The binder covers a patch of shikimate kinase from Gudongella where a helix lies beside an exposed β-strand, a surface that mixes nonpolar and charged side chains. The starting design, a 73-residue minibinder, lays its N-terminal loop along the strand and rests its first and third helices on the target helix. Every structure here, and every gain, loss or tie, is a computational estimate rather than a measurement.

Target sequence: MKNIVLIGMSGVGKSVKGRFLAKNMGWRFLDTDKMISDEMGMTIEEIFEKYGEPYFREKEKEILRAAMSGENTVISTGGGIILDPENVKLMKEQGIVFFLHGSIDSIASNIESSSIARPLLAGDGELRDRIERLYRSREALYYSSCHMAIHLDGMTRSEFSRKIKDSYRKLLTC

Starting binder: SPVILDFPSDEHFEERFEAMIEQMRKQLEARGLITEGSTEEEALAAAEKVFPEVGELLRQMRARRDEIRARRQ

The predicted pose of the binder on its target:
């Protein structure tokens, strides 16, 4: 069966929700950022610092091709995956693409509470403003790059999985 | 193909659409492709030339906004 691809901002919960969904479907779960970091033995932040963003984007493209090559897989993607139109084309050809979105407040709260890779960037108003500006710059790309956009606020993981499965069946017939 | 847009309310949808169209206008103005006085249709036509898939999305969203407004009449 066609893969399920999750796109959206970092901090929206793609990997947590994606892993739960994959388990409930009996499918594989892949996370493109984790695949890159595992291949290179480095965090995403370290890769950006040592090799730069253009290098990371090329690795991301290669990893996405590998992740999309199979079937029966839920694929969680990095927040910038949609910046390359070739990635969007591949995801739409080999999968059903869901844009997971929530409020800026919920995304910022998740990032602040995690303290992962962000403690040096923390300034309450400053971090939230940076998240909002990044989201605004990408918002139209997220919506135009998916088959369906899903608002996550107030949704449990079980409700999410049900919604995706029902929508996936409908989108397969299109 | 239209994107399936699952917003929690018509008001939330309209808020997101207005924010997205405003962001697009800023990008087009910065590139010299429209002016501050350009109409919404002029902005969408320019967006379609530079960002074809985004322009198509914004036209879909405008149609939904117009439908929402018509229901309020």
């Amino acid at each position: 069966m066609k893969n399920i691809v999750l796109i959206g901002m970092s901090g929206v919960g793609k990997s947590v929700k994606g892993r739960f969904l994959a388990k409930n479907m009996g499918w594989r779960f892949l996370d493109t950022d984790k695949m890159i970091s595992d291949e290179m033995g480095m965090t995403i932040e370290e890769i950006f610092e040592k090799y730069g963003e253009p290098y990371f984007r090329e690795k991301e493209k290669e990893i996405l091709r590998a992740a999309m090559s199979g079937e029966n897989t839920v694929i969680s993607t990095g927040g910038g995956i949609i910046l390359d139109p070739e990635n969007v084309k591949l995801m739409k050809e080999q999968g059903i693409v869901f844009f997971l979105h929530g409020s800026i407040d919920s995304i910022a709260s998740n990032i602040e509470s995690s303290s992962i890779a962000r403690p040096l960037l923390a300034g309450d108003g400053e971090l939230r403003d940076r998240i909002e500006r990044l989201y605004r710059s990408r918002e139209a790309l997220y919506y135009s790059s998916c088959h369906m956009a899903i608002h996550l606020d107030g949704m449990t993981r079980s409700e999410f999985s049900r919604k995706i499965k029902d929508s996936y069946r409908k989108l397969l017939t299109c | 193909s239209p994107v399936i847009l699952d917003f929690p309310s018509d008001e939330h949808f309209e808020e997101r659409f207005e924010a997205m169209i405003e962001q697009m206008r800023k990008q087009l103005e910065a590139r010299g492709l429209i002016t501050e006085g350009s109409t919404e249709e002029e902005a969408l036509a320019a967006a379609e030339k530079v960002f074809p898939e985004v322009g198509e999305l914004l036209r879909q969203m405008r149609a939904r906004r117009d439908e929402i407004r018509a229901r309020r009449q």

Each variant is built on and compared with the incumbent, the best design so far.

## Variant 1: M20F, E53R

M20F with E53R gives a large predicted loss. In the incumbent, binder Met20 in helix 1 lies against target Glu139, Ala140 and Tyr143, while Glu53 in helix 3 only grazes target Ser144. The variant cannot be placed reliably. A rigid ring may fit less well than flexible methionine, but the changes are not separated.

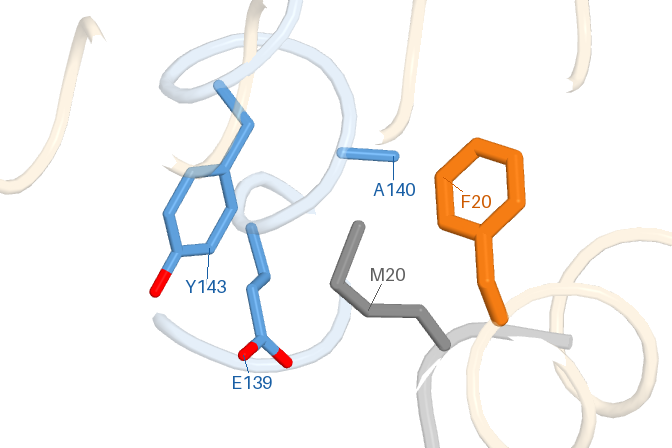
M20F overlaid on the earlier pose near target Glu139, Ala140 and Tyr143, with the old side chain gray, the new one orange and target residues blue. Here and below, any dashes link polar atoms that lie close in one sampled model; the text follows the consensus of the predictions, so the two can differ.

## Variant 2: A19V, Q23V

With A19V and Q23V, predicted affinity rises. In helix 1, Val19 reaches target Arg136, which alanine did not steadily touch, while Val23 mostly gives up glutamine's contact with it. Valine may suit the nonpolar stem of that arginine, though neither change can be credited alone. Both carry forward.

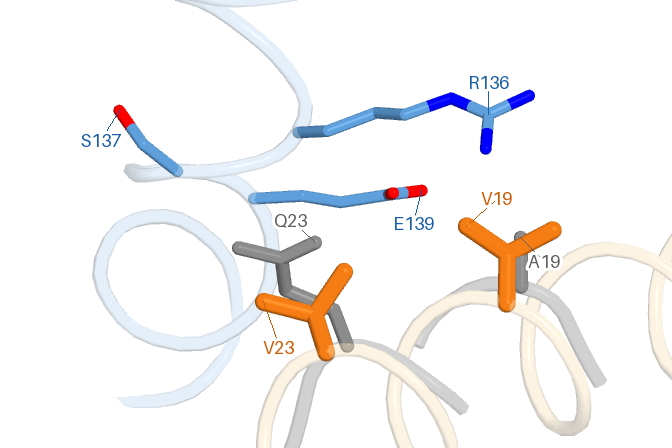
Q23V and A19V beside target Arg136, Ser137 and Glu139.

## Variant 3: L5M, P8T

The L5M, P8T variant scores far below the incumbent. These loop positions had set leucine against target Tyr143 and proline against target His151, and the new binding mode is uncertain. Losing proline's rigidity could loosen the loop.

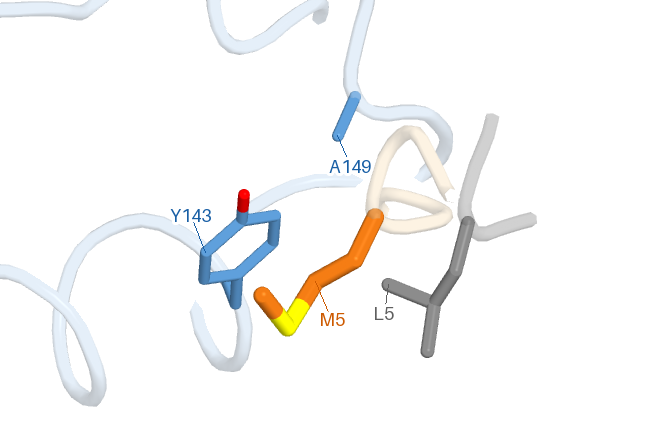
L5M overlaid on the earlier pose, with target Tyr143 and Ala149.

## Variant 4: F7W, R16K, Q27R, L57G

Combining F7W, R16K, Q27R and L57G brings a large predicted loss. The binder sits differently, with Trp7 meeting target His147 and Met148 where phenylalanine met Tyr143. Lys16 keeps the salt bridge to target Glu139 and adds Tyr143, while Arg27 finds no lasting partner. Gly57 lacks the side chain that covered target Ala140, Tyr143 and Ser144, plausibly removing an anchor.

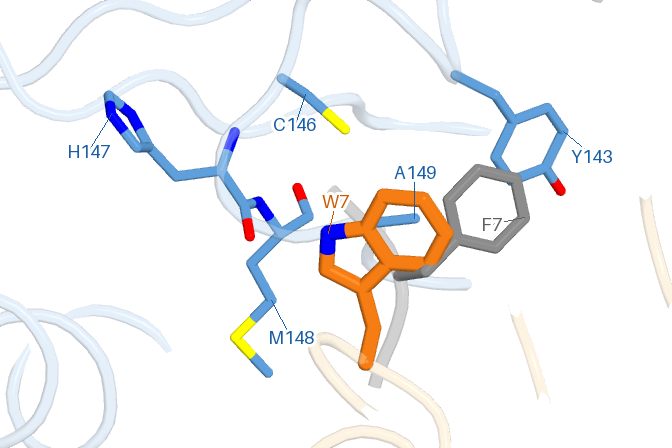
F7W with the old binder overlaid on the new pose, near target Tyr143, His147 and Met148.

## Variant 5: V3W, L5I, F7A, M20F

Predicted affinity falls sharply with V3W, L5I, F7A and M20F. Binder Val3 had touched target Cys146, and Leu5, Phe7 and Met20 had all leaned on target Tyr143. No dependable placement emerges, perhaps because so much of the tyrosine's nonpolar surround changes at once.

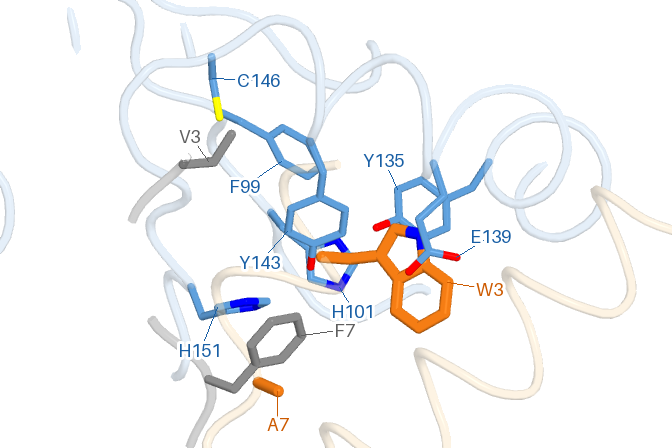
V3W and F7A overlaid on the earlier pose, near target Tyr143, Cys146 and His151.

## Variant 6: Q27N, L57K

For Q27N plus L57K, the result is a large predicted loss. Binder Gln27 only skimmed target Ser137, whereas Leu57 covered target Ala140, Tyr143 and Ser144. A charge on that largely nonpolar patch is the likelier cause, although the modelled complex is too uncertain to show it.

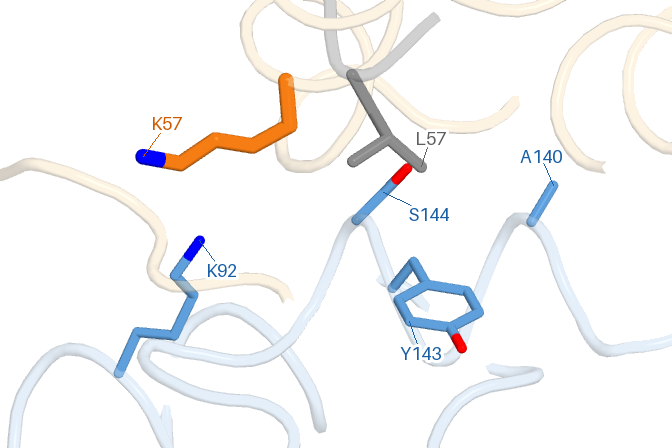
L57K with target Lys92, Ala140, Tyr143 and Ser144.

## Variant 7: F7Y, R16I

F7Y and R16I together score far below the incumbent. Tyrosine adds a hydroxyl to the ring that lay against target Tyr143, and isoleucine cannot replace arginine's salt bridge to target Glu139. Either could matter, and the variant has no trustworthy position on the target.

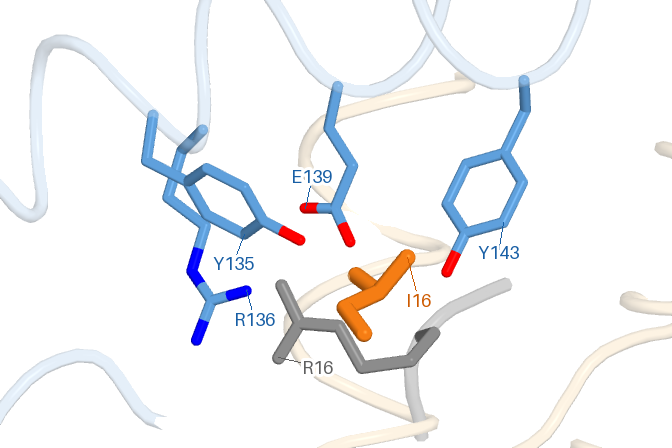
R16I near target Tyr135, Arg136, Glu139 and Tyr143.

## Variant 8: D6Y, L57M

D6Y with L57M lowers predicted affinity. Tyr6 trades aspartate's salt bridge with target Lys163 for contact with target His151. Met57 keeps leucine's partners, which points toward the lost charge pair as the cost. A new bridge from binder Glu53 to target Lys92 does not make up the difference.

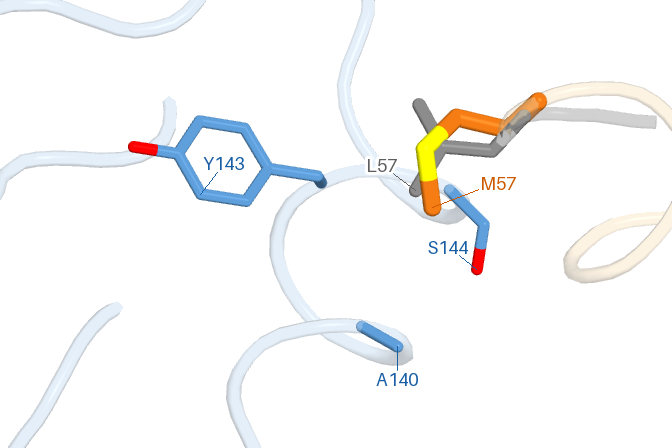
L57M against target Ala140, Tyr143 and Ser144.

## Variant 9: V23Y, V54F

The pair V23Y and V54F produces a large predicted loss. Tyr23 gains contact with target Arg136 and Ser137, but Phe54 keeps only target Ala140, losing the Leu141 that valine also reached. Binder Leu57 loses Ala140 too, suggesting that the larger rings prop the helices away from the target.

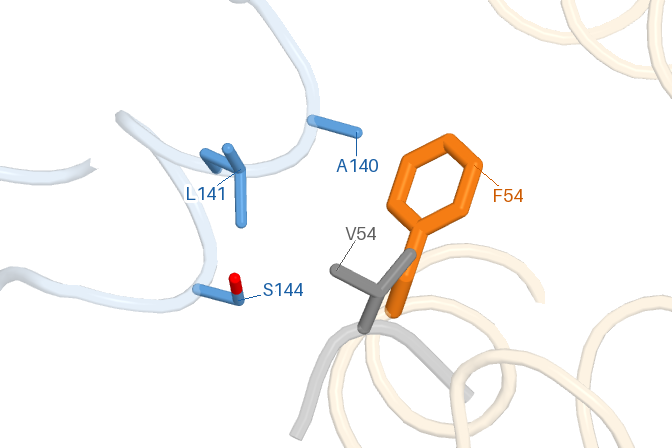
V54F near target Ala140, Leu141 and Ser144.

## Variant 10: H12F, F13A, V19A, E53P

With H12F, F13A, V19A and E53P, the design scores above the incumbent. Phe12 in helix 1 settles against target His101 and His151, where histidine had no steady partner. Position 13 remains out of contact, Ala19 releases target Arg136, and Pro53 still just brushes target Ser144.

Elsewhere, binder Asp6 gains packing with target Met148 and Arg16 with Glu139, while Val54 loses Leu141. The new aromatic contact is a plausible source of the gain, but it is not isolated. All four changes carry forward.

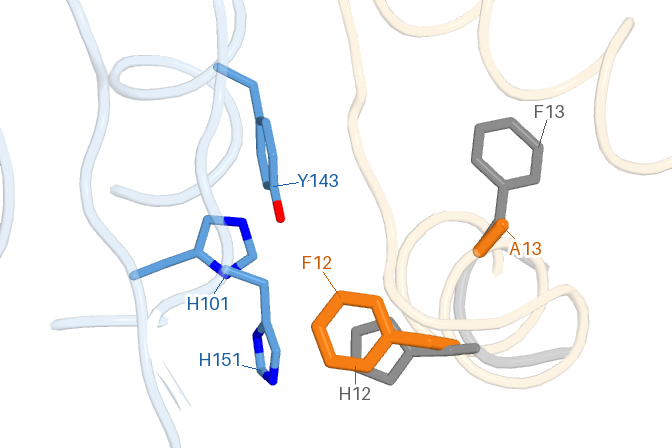
H12F and F13A with target His101, Tyr143 and His151.

## Variant 11: V3A, D6E, M20F, L57M

Together, V3A, D6E, M20F and L57M cause a steep fall in predicted affinity. Glu6 still pairs with target Lys163 but loses the backbone hydrogen bond to Ala149, and Phe20 loses target Ala140. Ala3 skims less of the target, while Met57 keeps leucine's contacts. Binder Phe12 also leaves target His101 and Arg16 loses its packing on Glu139, suggesting a poorer fit along helix 1.

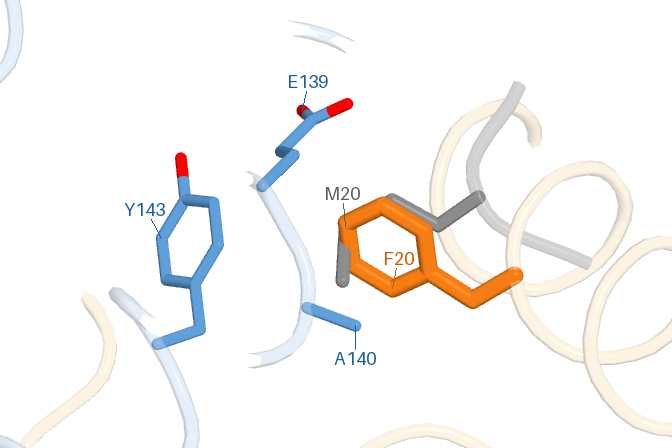
M20F beside target Glu139, Ala140 and Tyr143.

## Variant 12: I4K, L5I, V23I, V54I

A predicted loss follows I4K, L5I, V23I and V54I. Lys4 preserves the backbone hydrogen bonds to target His147 and Ala149 and the contacts with Met148 and Leu171. Ile5, Ile23 and Ile54 add packing with target Ala149, Arg136 and Leu141 respectively, while binder Asp6 loses Met148. The contacts hardly explain the result, though lysine's charge may sit poorly among nonpolar neighbors.

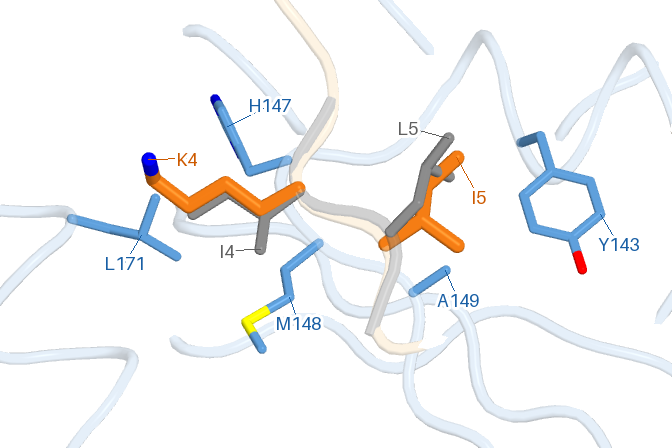
I4K and L5I with target Tyr143, His147, Met148, Ala149 and Leu171.

## Variant 13: V3I, I4A, D6E, L57F

The variant carrying V3I, I4A, D6E and L57F scores below the incumbent. Ala4 keeps its backbone bonds but is too short to reach target Leu171, and Glu6 again loses the backbone bond to target Ala149. Ile3 reaches target Ser144, Phe57 retains leucine's partners, and binder Val54 regains Leu141 as Arg16 loses packing on Glu139. A weaker hold along the strand may account for the loss.

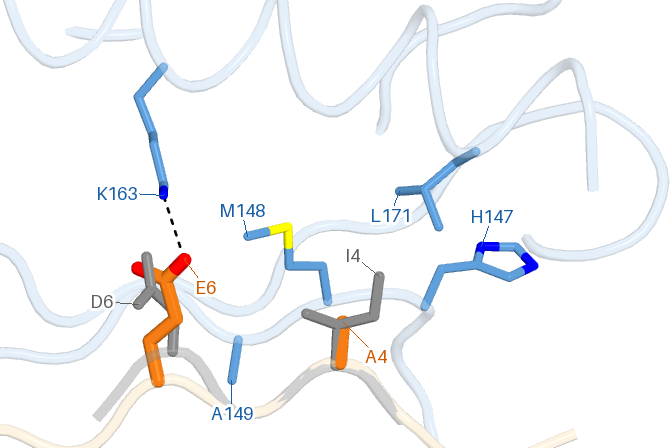
I4A and D6E near target His147, Met148, Ala149, Lys163 and Leu171.

## Variant 14: R64L

R64L alone yields a predicted gain. Neither side chain at this helix 3 position steadily touches the target, yet binder Asp6 gains a backbone hydrogen bond to target His151 and Phe7 now lies against that histidine. The effect seems indirect, perhaps through packing within the binder that positions the loop. Leu64 carries forward.

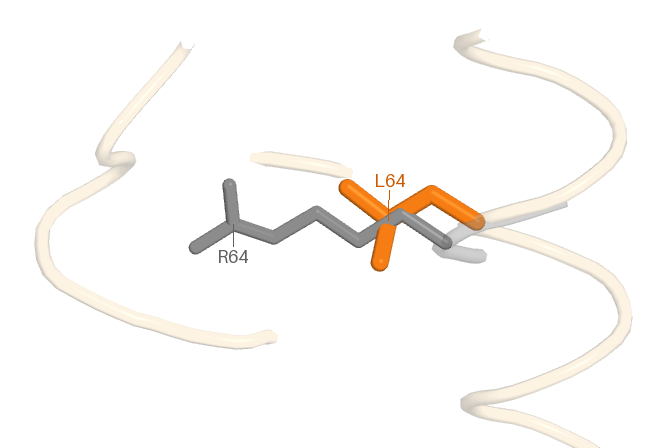
R64L, with no target residue close enough to be drawn.

## Variant 15: P53S

P53S leaves predicted affinity essentially unchanged. Serine, like proline, makes only glancing contact with target Ser144, so proline's ring appears unnecessary at this edge of the interface. The incumbent keeps Pro53.

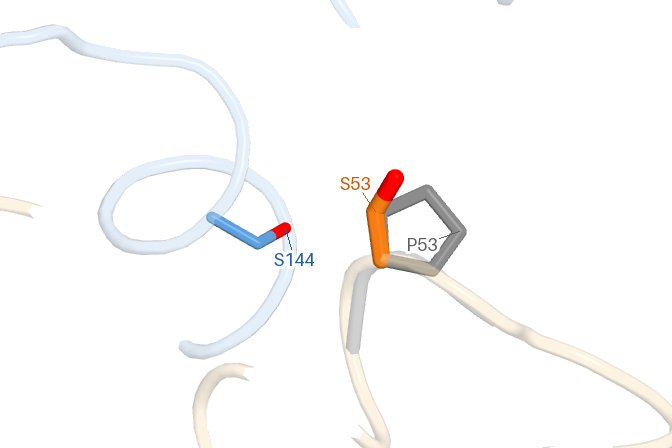
P53S beside target Ser144.

## Variant 16: L5I, F7L, P8D, R16E

L5I, F7L, P8D and R16E add up to a large predicted loss. The original loop residues covered target Tyr143 and His151, and Arg16 paired with target Glu139. Glu16 would be expected to repel that glutamate, but with no reliable arrangement of the complex, its share cannot be told from the loop's.

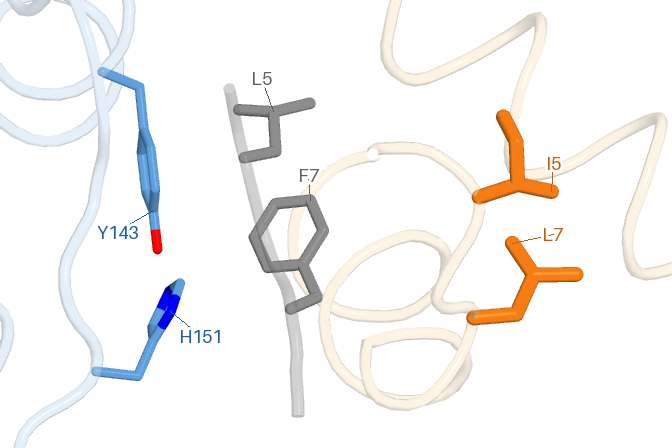
L5I and F7L overlaid on the earlier pose, with target Tyr143 and His151.

## Variant 17: F12Q, E22V

Under F12Q and E22V, predicted affinity falls. Gln12 loses phenylalanine's contacts with target His101 and His151, and Val22 loses the salt bridge that the incumbent's Glu22 makes with target Arg136. This fits a role for either interaction, or both.

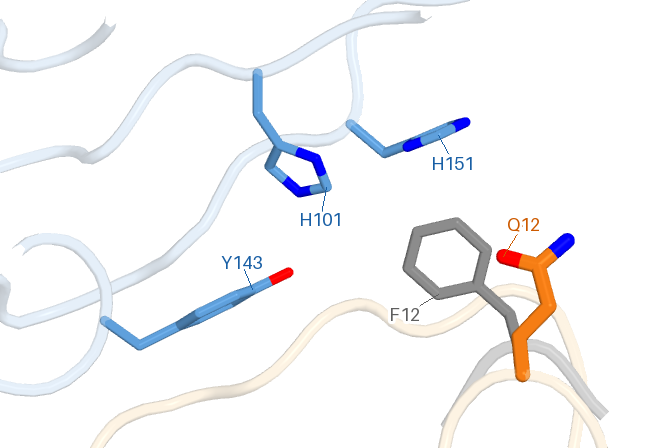
F12Q near target His101, Tyr143 and His151.

## The resulting design

Variant 14 is the best overall and scores far above the start, with a confidently modelled interface. Its net changes are H12F, F13A, Q23V, E53P and R64L.

Final binder: SPVILDFPSDEFAEERFEAMIEVMRKQLEARGLITEGSTEEEALAAAEKVFPPVGELLRQMRALRDEIRARRQ

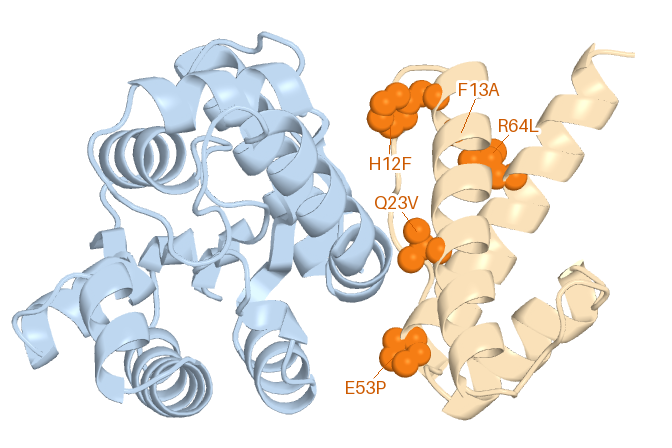
The final complex, with the target pale blue, the binder pale orange and side chains that differ from the start as orange spheres.

## What the predictions favor

Along the target strand, the predictions favor an extended binder loop. Ile4 makes backbone bonds to target His147 and Ala149 and offers a nonpolar side chain to Met148 and Leu171. Binder Pro8 and aromatic rings at positions 7 and 12 cover target His151, with Phe12 also reaching His101.

On the target helix, Tyr143 and Ala140 form a nonpolar center, served by binder Leu5, Phe7, Met20, a compact Val54 and Leu57. Opposite charges flank it: binder Asp6 with target Lys163, Arg16 with Glu139, and Glu22 with Arg136. Position 53 accepts proline or serine, and leucine is favored over arginine at 64, away from the interface.

Most changes come in groups, so the cautions are inferences. The predictions argue against phenylalanine at binder positions 20 or 54, glycine or lysine at 57, removing the charge pairs, and reworking the loop side chains that meet target Tyr143 and His151.